Nanobody design against a Sphingomonas DUF6894 family protein

A leucine on a strand, followed directly by a run of acidic loop residues, was the landmark of this site. The target was a DUF6894 family protein from Sphingomonas, possibly a single domain of it, and the binder was a 125-residue nanobody. No binding was measured, and every structure and effect described here came from a predictive model.

Target sequence: MERPPADVFFDAMPRFYIHLENGEGVLEDEVGRDCADEQAARKEAVCAGADIIADELKGGFSSVTVTLVIEDQDHVRLMQVPMTASIT

Starting nanobody: QVQLVETGGGLVQTGGSLRLSCKASGRTSGIYLMGWFRQAPGKERDFVAKIIIVLGETTYADSVKGRFTISRDNASNMVYLLMNNLKPEDTAVYYCAAGGLSRENSRSVEAYDYWGQGTQVTVSS

Residues are numbered sequentially along each chain, with no antibody scheme. The landmark was the target's Leu27, and the site spanned neighboring strands, loops and a helical stretch from Ala48 to Gly59. Each candidate carried one or two swaps in the nanobody and was compared with the current lead, initially the starting design.

1. I52K put lysine in place of the binder's Ile52, a CDR2 residue that rested against the target's Leu27. The swap was predicted to destabilize the complex severely. No reliable binding arrangement emerged. Although acidic target residues lay nearby, the direct partner was a leucine, and a charged group was probably too costly to bury against it.

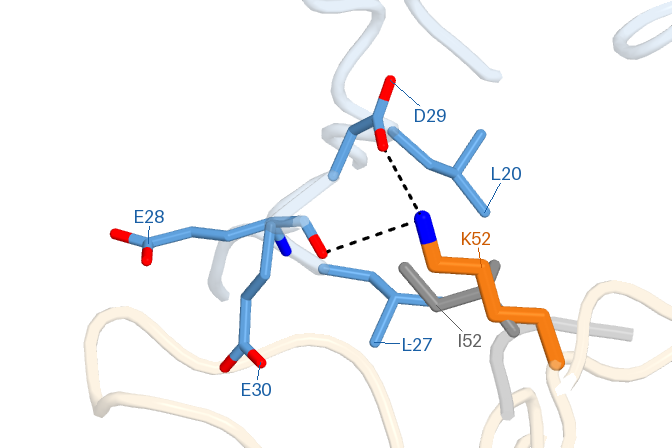
The I52K swap near the target's Leu27, Asp29 and Glu30, with the old side chain in gray, the new one in orange and target residues in blue. Each close-up shows one of several predicted models, with close polar atoms joined by dashes; a bond that most other predictions lack is treated as absent in the text.

2. R103Y replaced the CDR3 arginine that hydrogen-bonded to the backbone of the target's Gly23. Computed binding stayed about level, and the current lead was kept. Tyrosine lay against the target's Glu24 and Gly25 instead, suggesting that this loop could accept packing in exchange for a hydrogen bond.

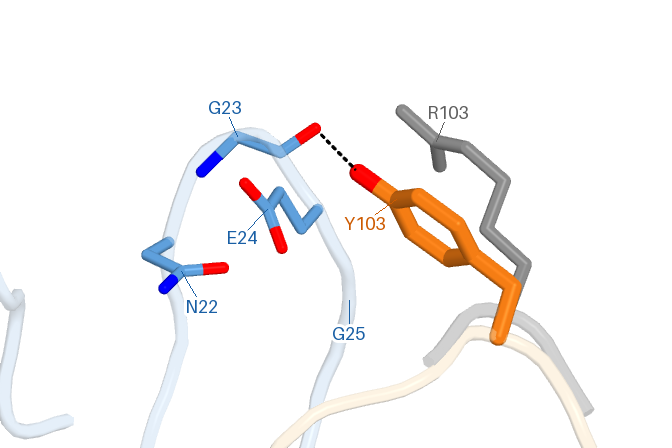
R103Y beside the target's Gly23, Glu24 and Gly25.

3. L101D changed the binder's Leu101, in CDR3, which nestled among the target's Leu20, Glu21, Asn22, Gly25 and Val26. Computed binding went down sharply. The nanobody could no longer be placed with confidence. Aspartate is shaped much like leucine, so the likely problem was its charge, shielded from water on an already acidic surface.

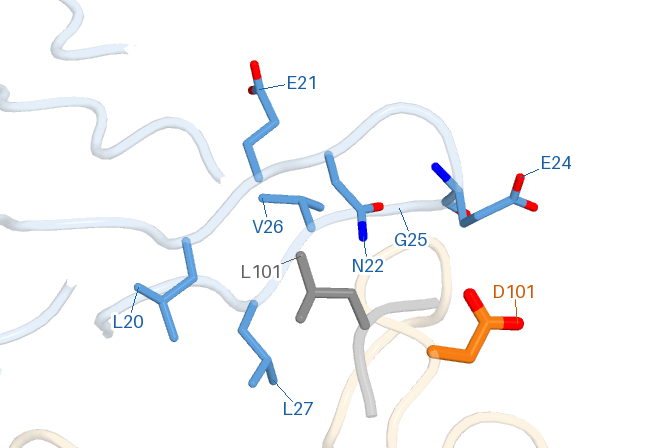
L101D overlaid on the earlier design's pose, with the target's Leu20, Glu21, Asn22 and Val26.

4. Y32R and S106T came together. The binder's Tyr32, in CDR1, leaned on the target's Ile52 and Glu56 and hydrogen-bonded to the latter, while Ser106 in CDR3 only grazed the target's Leu27 and Glu30. The pair was computed to be roughly neutral and was not adopted. Arginine kept the contact with the target's Ile52 and formed salt bridges with its Asp55 and Glu56, while threonine remained peripheral. A long stem with a positive tip plausibly suited this partly oily, partly acidic helix about as well as tyrosine did.

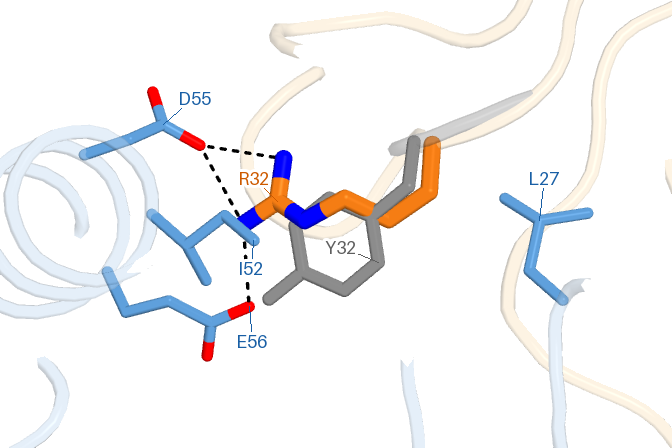
Y32R facing the target's Ile52, Asp55 and Glu56.

5. L55D introduced an acid at the binder's Leu55, the CDR2 residue covering the target's Ile18, Leu20 and Ala48. The swap was computed to be unfavorable, and the position of the nanobody became uncertain. These nonpolar partners probably offered a carboxylate nothing to replace the water it would have to shed.

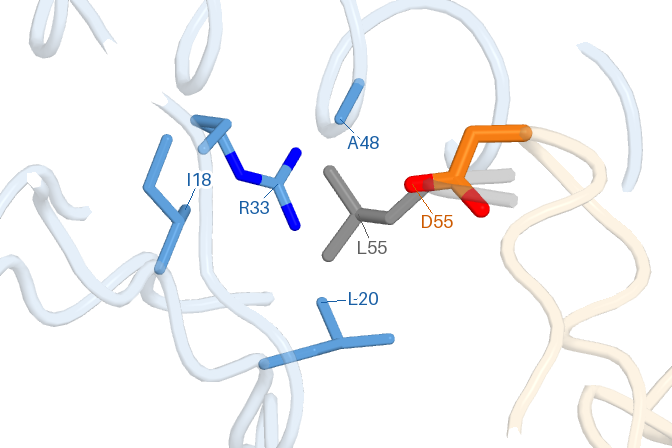
L55D with the target's Ile18, Leu20, Arg33 and Ala48.

6. V54S altered the neighboring CDR2 valine, which touched Ile52 on the target's helix. Predicted stability hardly moved, so valine stayed. Serine maintained the same contact. This position perhaps sat at the rim of the nonpolar patch, where a small hydroxyl could still reach water.

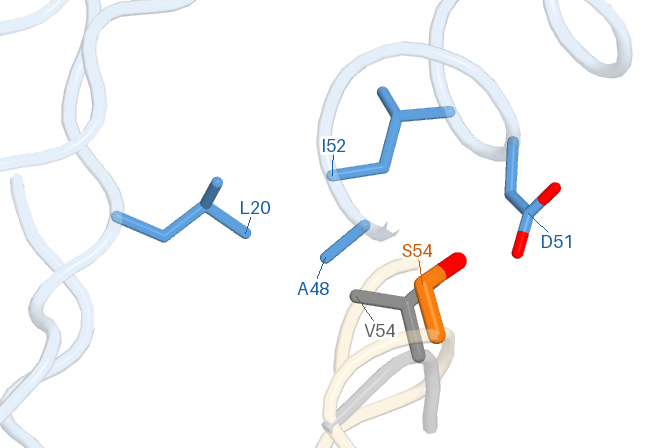
V54S near the target's Ala48, Asp51 and Ile52.

7. T58K and G100L enlarged two binder residues at the margins: Thr58 in CDR2 brushed the target's Val31, and Gly100 in CDR3 brushed its Leu27. Together they were predicted to destabilize the complex. Lysine remained marginal, the new leucine found no lasting partner, and the binder's Leu101 lost contact with the target's Leu20. Replacing a flexible glycine may have shifted CDR3, though neither swap was tested alone.

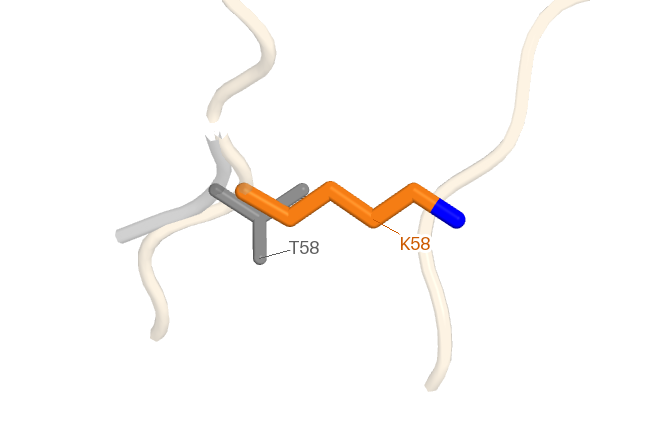
T58K, with no target residue near enough to be drawn.

8. G30D and I52M changed the binder's Gly30, whose CDR1 backbone hydrogen-bonded to the target's Glu56, and the binder's Ile52, over the target's Leu27. This candidate was computed to be highly unfavorable, and the model gave no trustworthy complex. Aspartate may have been repelled by the glutamate, or unbranched methionine may have fitted poorly where isoleucine had sat. The two effects could not be separated.

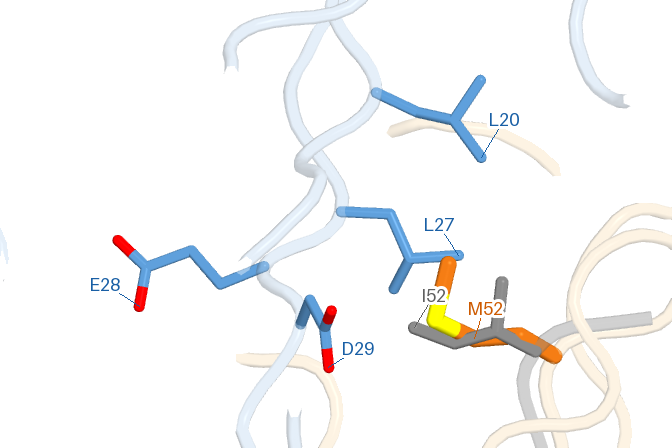
I52M beside the target's Leu20, Leu27 and Asp29.

9. S29A and L33V trimmed two CDR1 side chains. The binder's Ser29 skimmed the target's Asp55, Glu56, Gly59 and Phe61, and the binder's Leu33 lay on the target's Leu27. Computed binding went up, and this candidate became the current lead. Alanine settled against the target's Gly59 and Phe61, valine preserved the Leu27 contact, and the binder's Tyr32 now also reached the target's Leu20. Compact nonpolar groups may have let CDR1 sit more snugly, but the gain belonged to the pair.

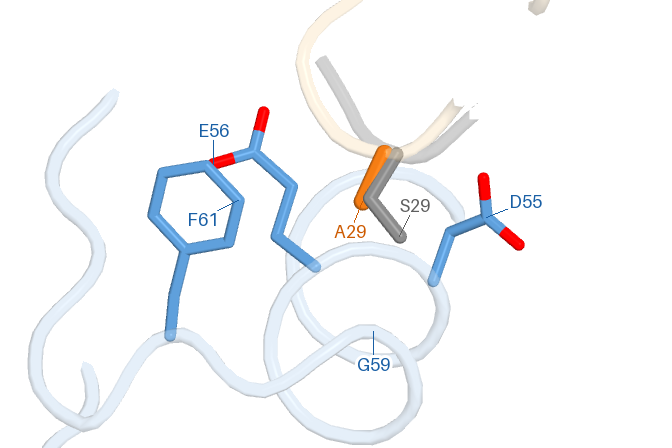
S29A near the target's Glu56, Gly59 and Phe61.

10. R107D reversed the charge of the CDR3 arginine that formed a salt bridge with the target's Glu30. The reversal was predicted to destabilize the complex. Aspartate ended up close to that same glutamate, so an attraction had presumably become a repulsion.

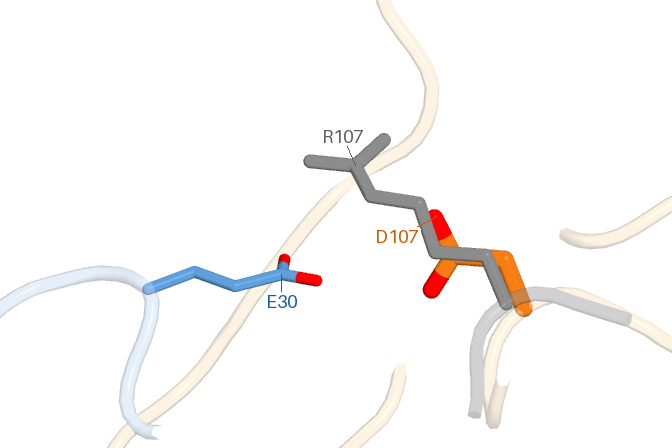
R107D opposite the target's Glu30.

11. Y32D and I52T were combined. The binder's Tyr32 contacted the target's Leu20, Ile52 and Glu56, with a hydrogen bond to the last, and the binder's Ile52 covered the target's Leu27. Computed binding fell steeply, leaving no dependable picture of the interface. Both swaps removed nonpolar surface, and aspartate also brought negative charge toward an acidic helix, where arginine had been tolerated. Either swap could have been responsible.

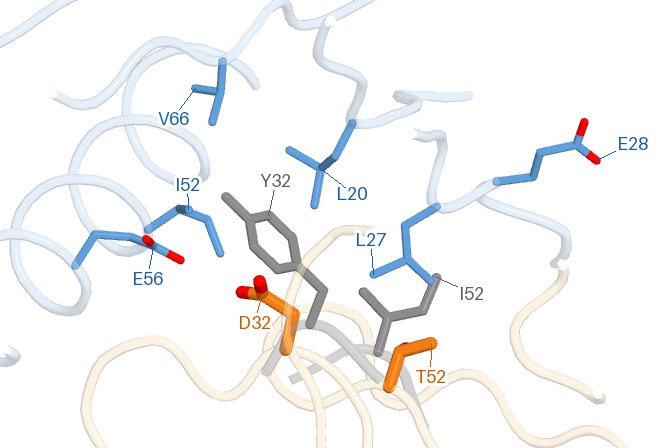
Y32D and I52T with the target's Leu20, Leu27, Ile52 and Glu56.

12. A29Y placed a large ring at the binder's Ala29, which fitted against the target's Gly59 and Phe61. The result was computed to be unfavorable. Tyrosine lay along the target's Lys58 and Gly59 and no longer packed against Phe61, suggesting that it was too bulky for the spot the methyl group had filled.

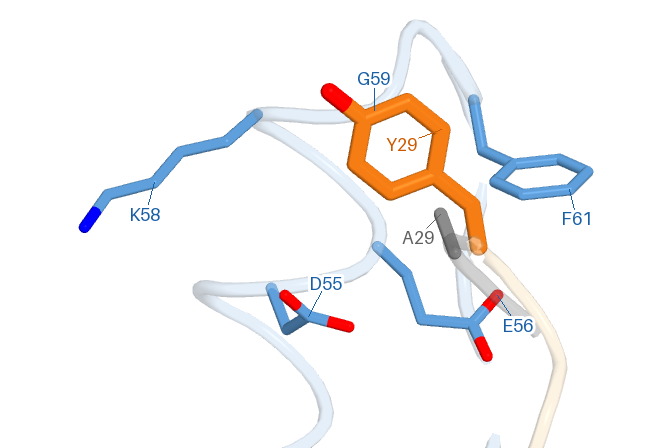
A29Y beside the target's Lys58, Gly59 and Phe61.

13. E57S changed the binder's Glu57, in CDR2, which formed a salt bridge with the target's Arg33 but also pressed against the like-charged Asp29. The swap was predicted to stabilize the complex and was carried into the current lead. Serine hydrogen-bonded to both target residues. Elsewhere, the binder's Thr59 met the target's Glu30, and its Arg103 gained a backbone-to-backbone hydrogen bond with the target's Glu24. A neutral hydroxyl can both donate and accept hydrogen bonds, and relief from the repulsion probably outweighed the lost salt bridge.

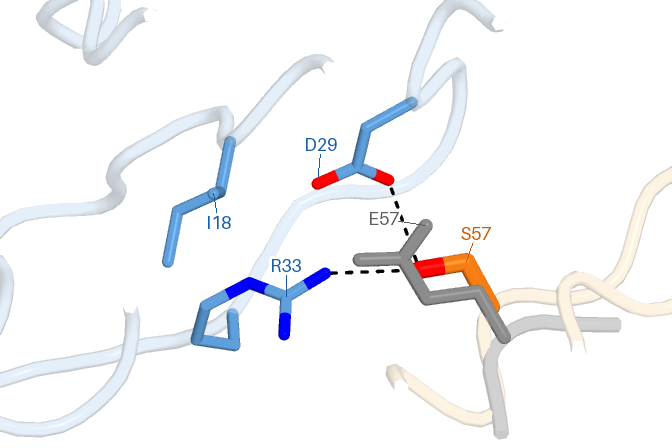
E57S with the target's Ile18, Asp29 and Arg33.

14. V33T exchanged a methyl for a hydroxyl on the binder's Val33, which packed against the target's Leu27. Computed binding went down. Threonine made only glancing contact with the leucine, and the salt bridge between the binder's Lys50 and the target's Glu30 disappeared. Since threonine and valine are nearly the same size, polarity was the likely cause.

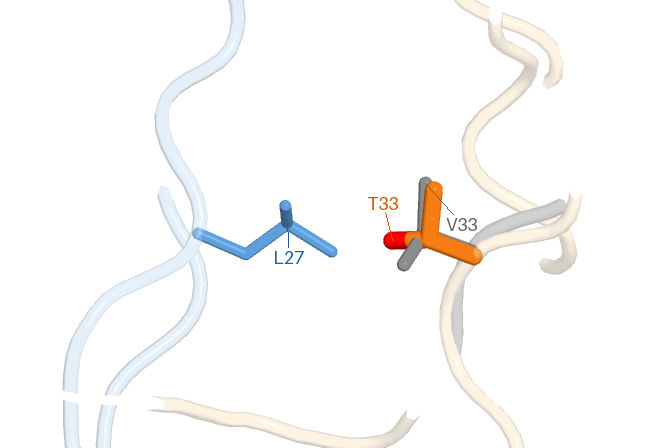
V33T next to the target's Leu27.

15. K50N and S57N put asparagine at two CDR2 positions. The binder's Lys50 had been salt-bridged to the target's Glu30, and its Ser57 hydrogen-bonded to the target's Asp29 and Arg33. The combination was predicted to destabilize the complex strongly. The binder's Asn57 retained those hydrogen bonds and also packed against Asp29, whereas its Asn50 made no persistent contact. The missing salt bridge was therefore the likelier cause, although no candidate isolated it.

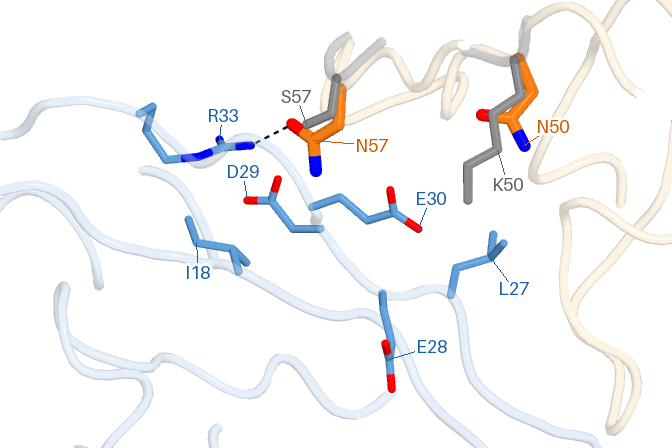
S57N and K50N with the target's Asp29, Glu30 and Arg33.

16. L101K brought a positive charge to the binder's Leu101, then in contact with the target's Leu20, Glu21, Asn22, Gly25 and Leu27. It was computed to be very unfavorable, and no convincing binding mode remained. With aspartate having fared similarly, this niche appeared to resist charge of either sign, despite the glutamates around it.

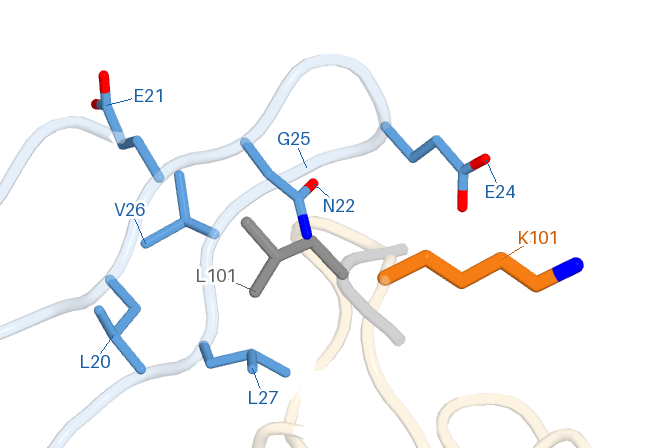
L101K among the target's Leu20, Glu21, Asn22 and Leu27.

17. T58A shortened the binder's Thr58, which made only faint contact with the target's Val31. Computed binding rose, making this candidate the current lead. Alanine was just as peripheral, but the binder's Ile52 gained contact with the target's Asp29, while its Leu55 drew away from the target's Ala48. The contacts did not clearly explain the gain, which may have come from a small shift of CDR2.

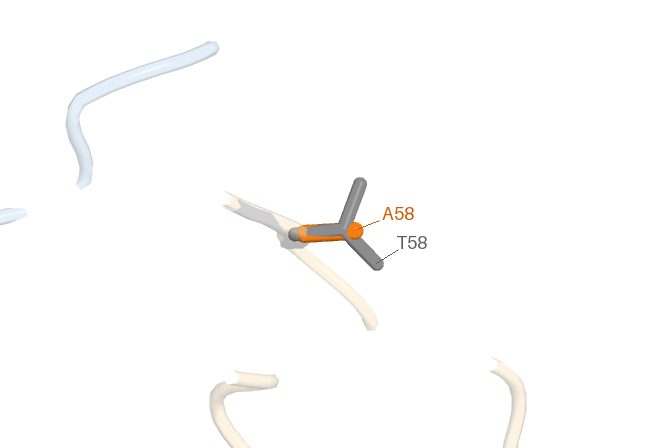
T58A, with no target residue within drawing range.

18. L101Y substituted an aromatic ring for the binder's Leu101, which at this stage touched the target's Leu20, Glu21, Asn22 and Leu27. The swap was predicted to destabilize the complex. Tyrosine kept those partners and added the target's Glu24, Gly25 and Val26, but the binder's Val33 and Ile52 both lost contact with the target's Leu27. The binder's Tyr32 moved from the target's Leu20 to Leu27 and hydrogen-bonded to its Asp55. The larger ring probably widened its own footprint at the expense of its neighbors' packing.

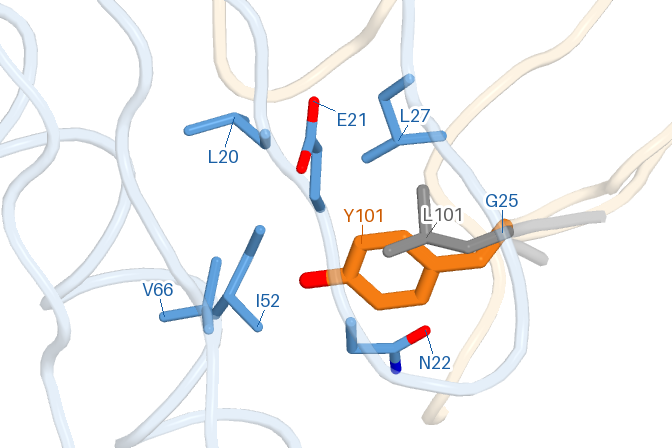
L101Y with the target's Leu20, Asn22, Gly25 and Leu27.

The best design overall was candidate 17, carrying S29A, L33V, E57S and T58A. Its interface was modelled with confidence, and it was predicted to bind far better than the starting nanobody.

Final nanobody: QVQLVETGGGLVQTGGSLRLSCKASGRTAGIYVMGWFRQAPGKERDFVAKIIIVLGSATYADSVKGRFTISRDNASNMVYLLMNNLKPEDTAVYYCAAGGLSRENSRSVEAYDYWGQGTQVTVSS

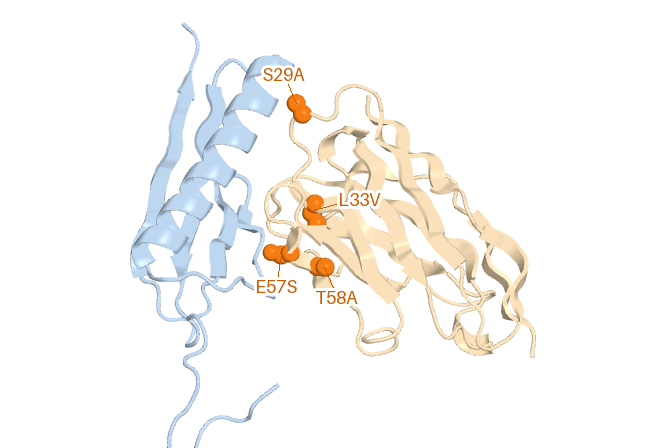
The whole final complex, with the target in pale blue, the binder in pale orange and the side chains that differ from the start as orange spheres.

The predictions favored a closely fitted nonpolar center. The binder's Val33, Ile52 and Leu101 covered the target's Leu27, while its Leu55 covered Ile18 and Leu20. Aliphatic side chains suited these positions. Charge at binder positions 52, 55 or 101, a hydroxyl at 33 and a bulky ring at 101 all lowered computed binding. Against the target's Phe61, binder position 29 did better with alanine than with tyrosine.

Around that center, the predictions favored matching each polar group to its immediate neighbors. The target's Glu30 called for positive partners, supported directly at the binder's Arg107 and less directly at its Lys50. Between the target's Asp29 and Arg33, binder position 57 preferred a small, neutral hydrogen-bonding side chain to an acid. Tyrosine at binder position 32 spanned the nonpolar and acidic parts of the helix, and arginine appeared tolerable there. The binder's Ser102 and Arg103 added hydrogen bonds to the target's backbone, though positions 103 and 54 each accepted a substitute, and alanine was favored at 58 for unclear reasons. The main things to avoid, by these predictions, were acids facing the target's acids and any charge buried in the nonpolar center.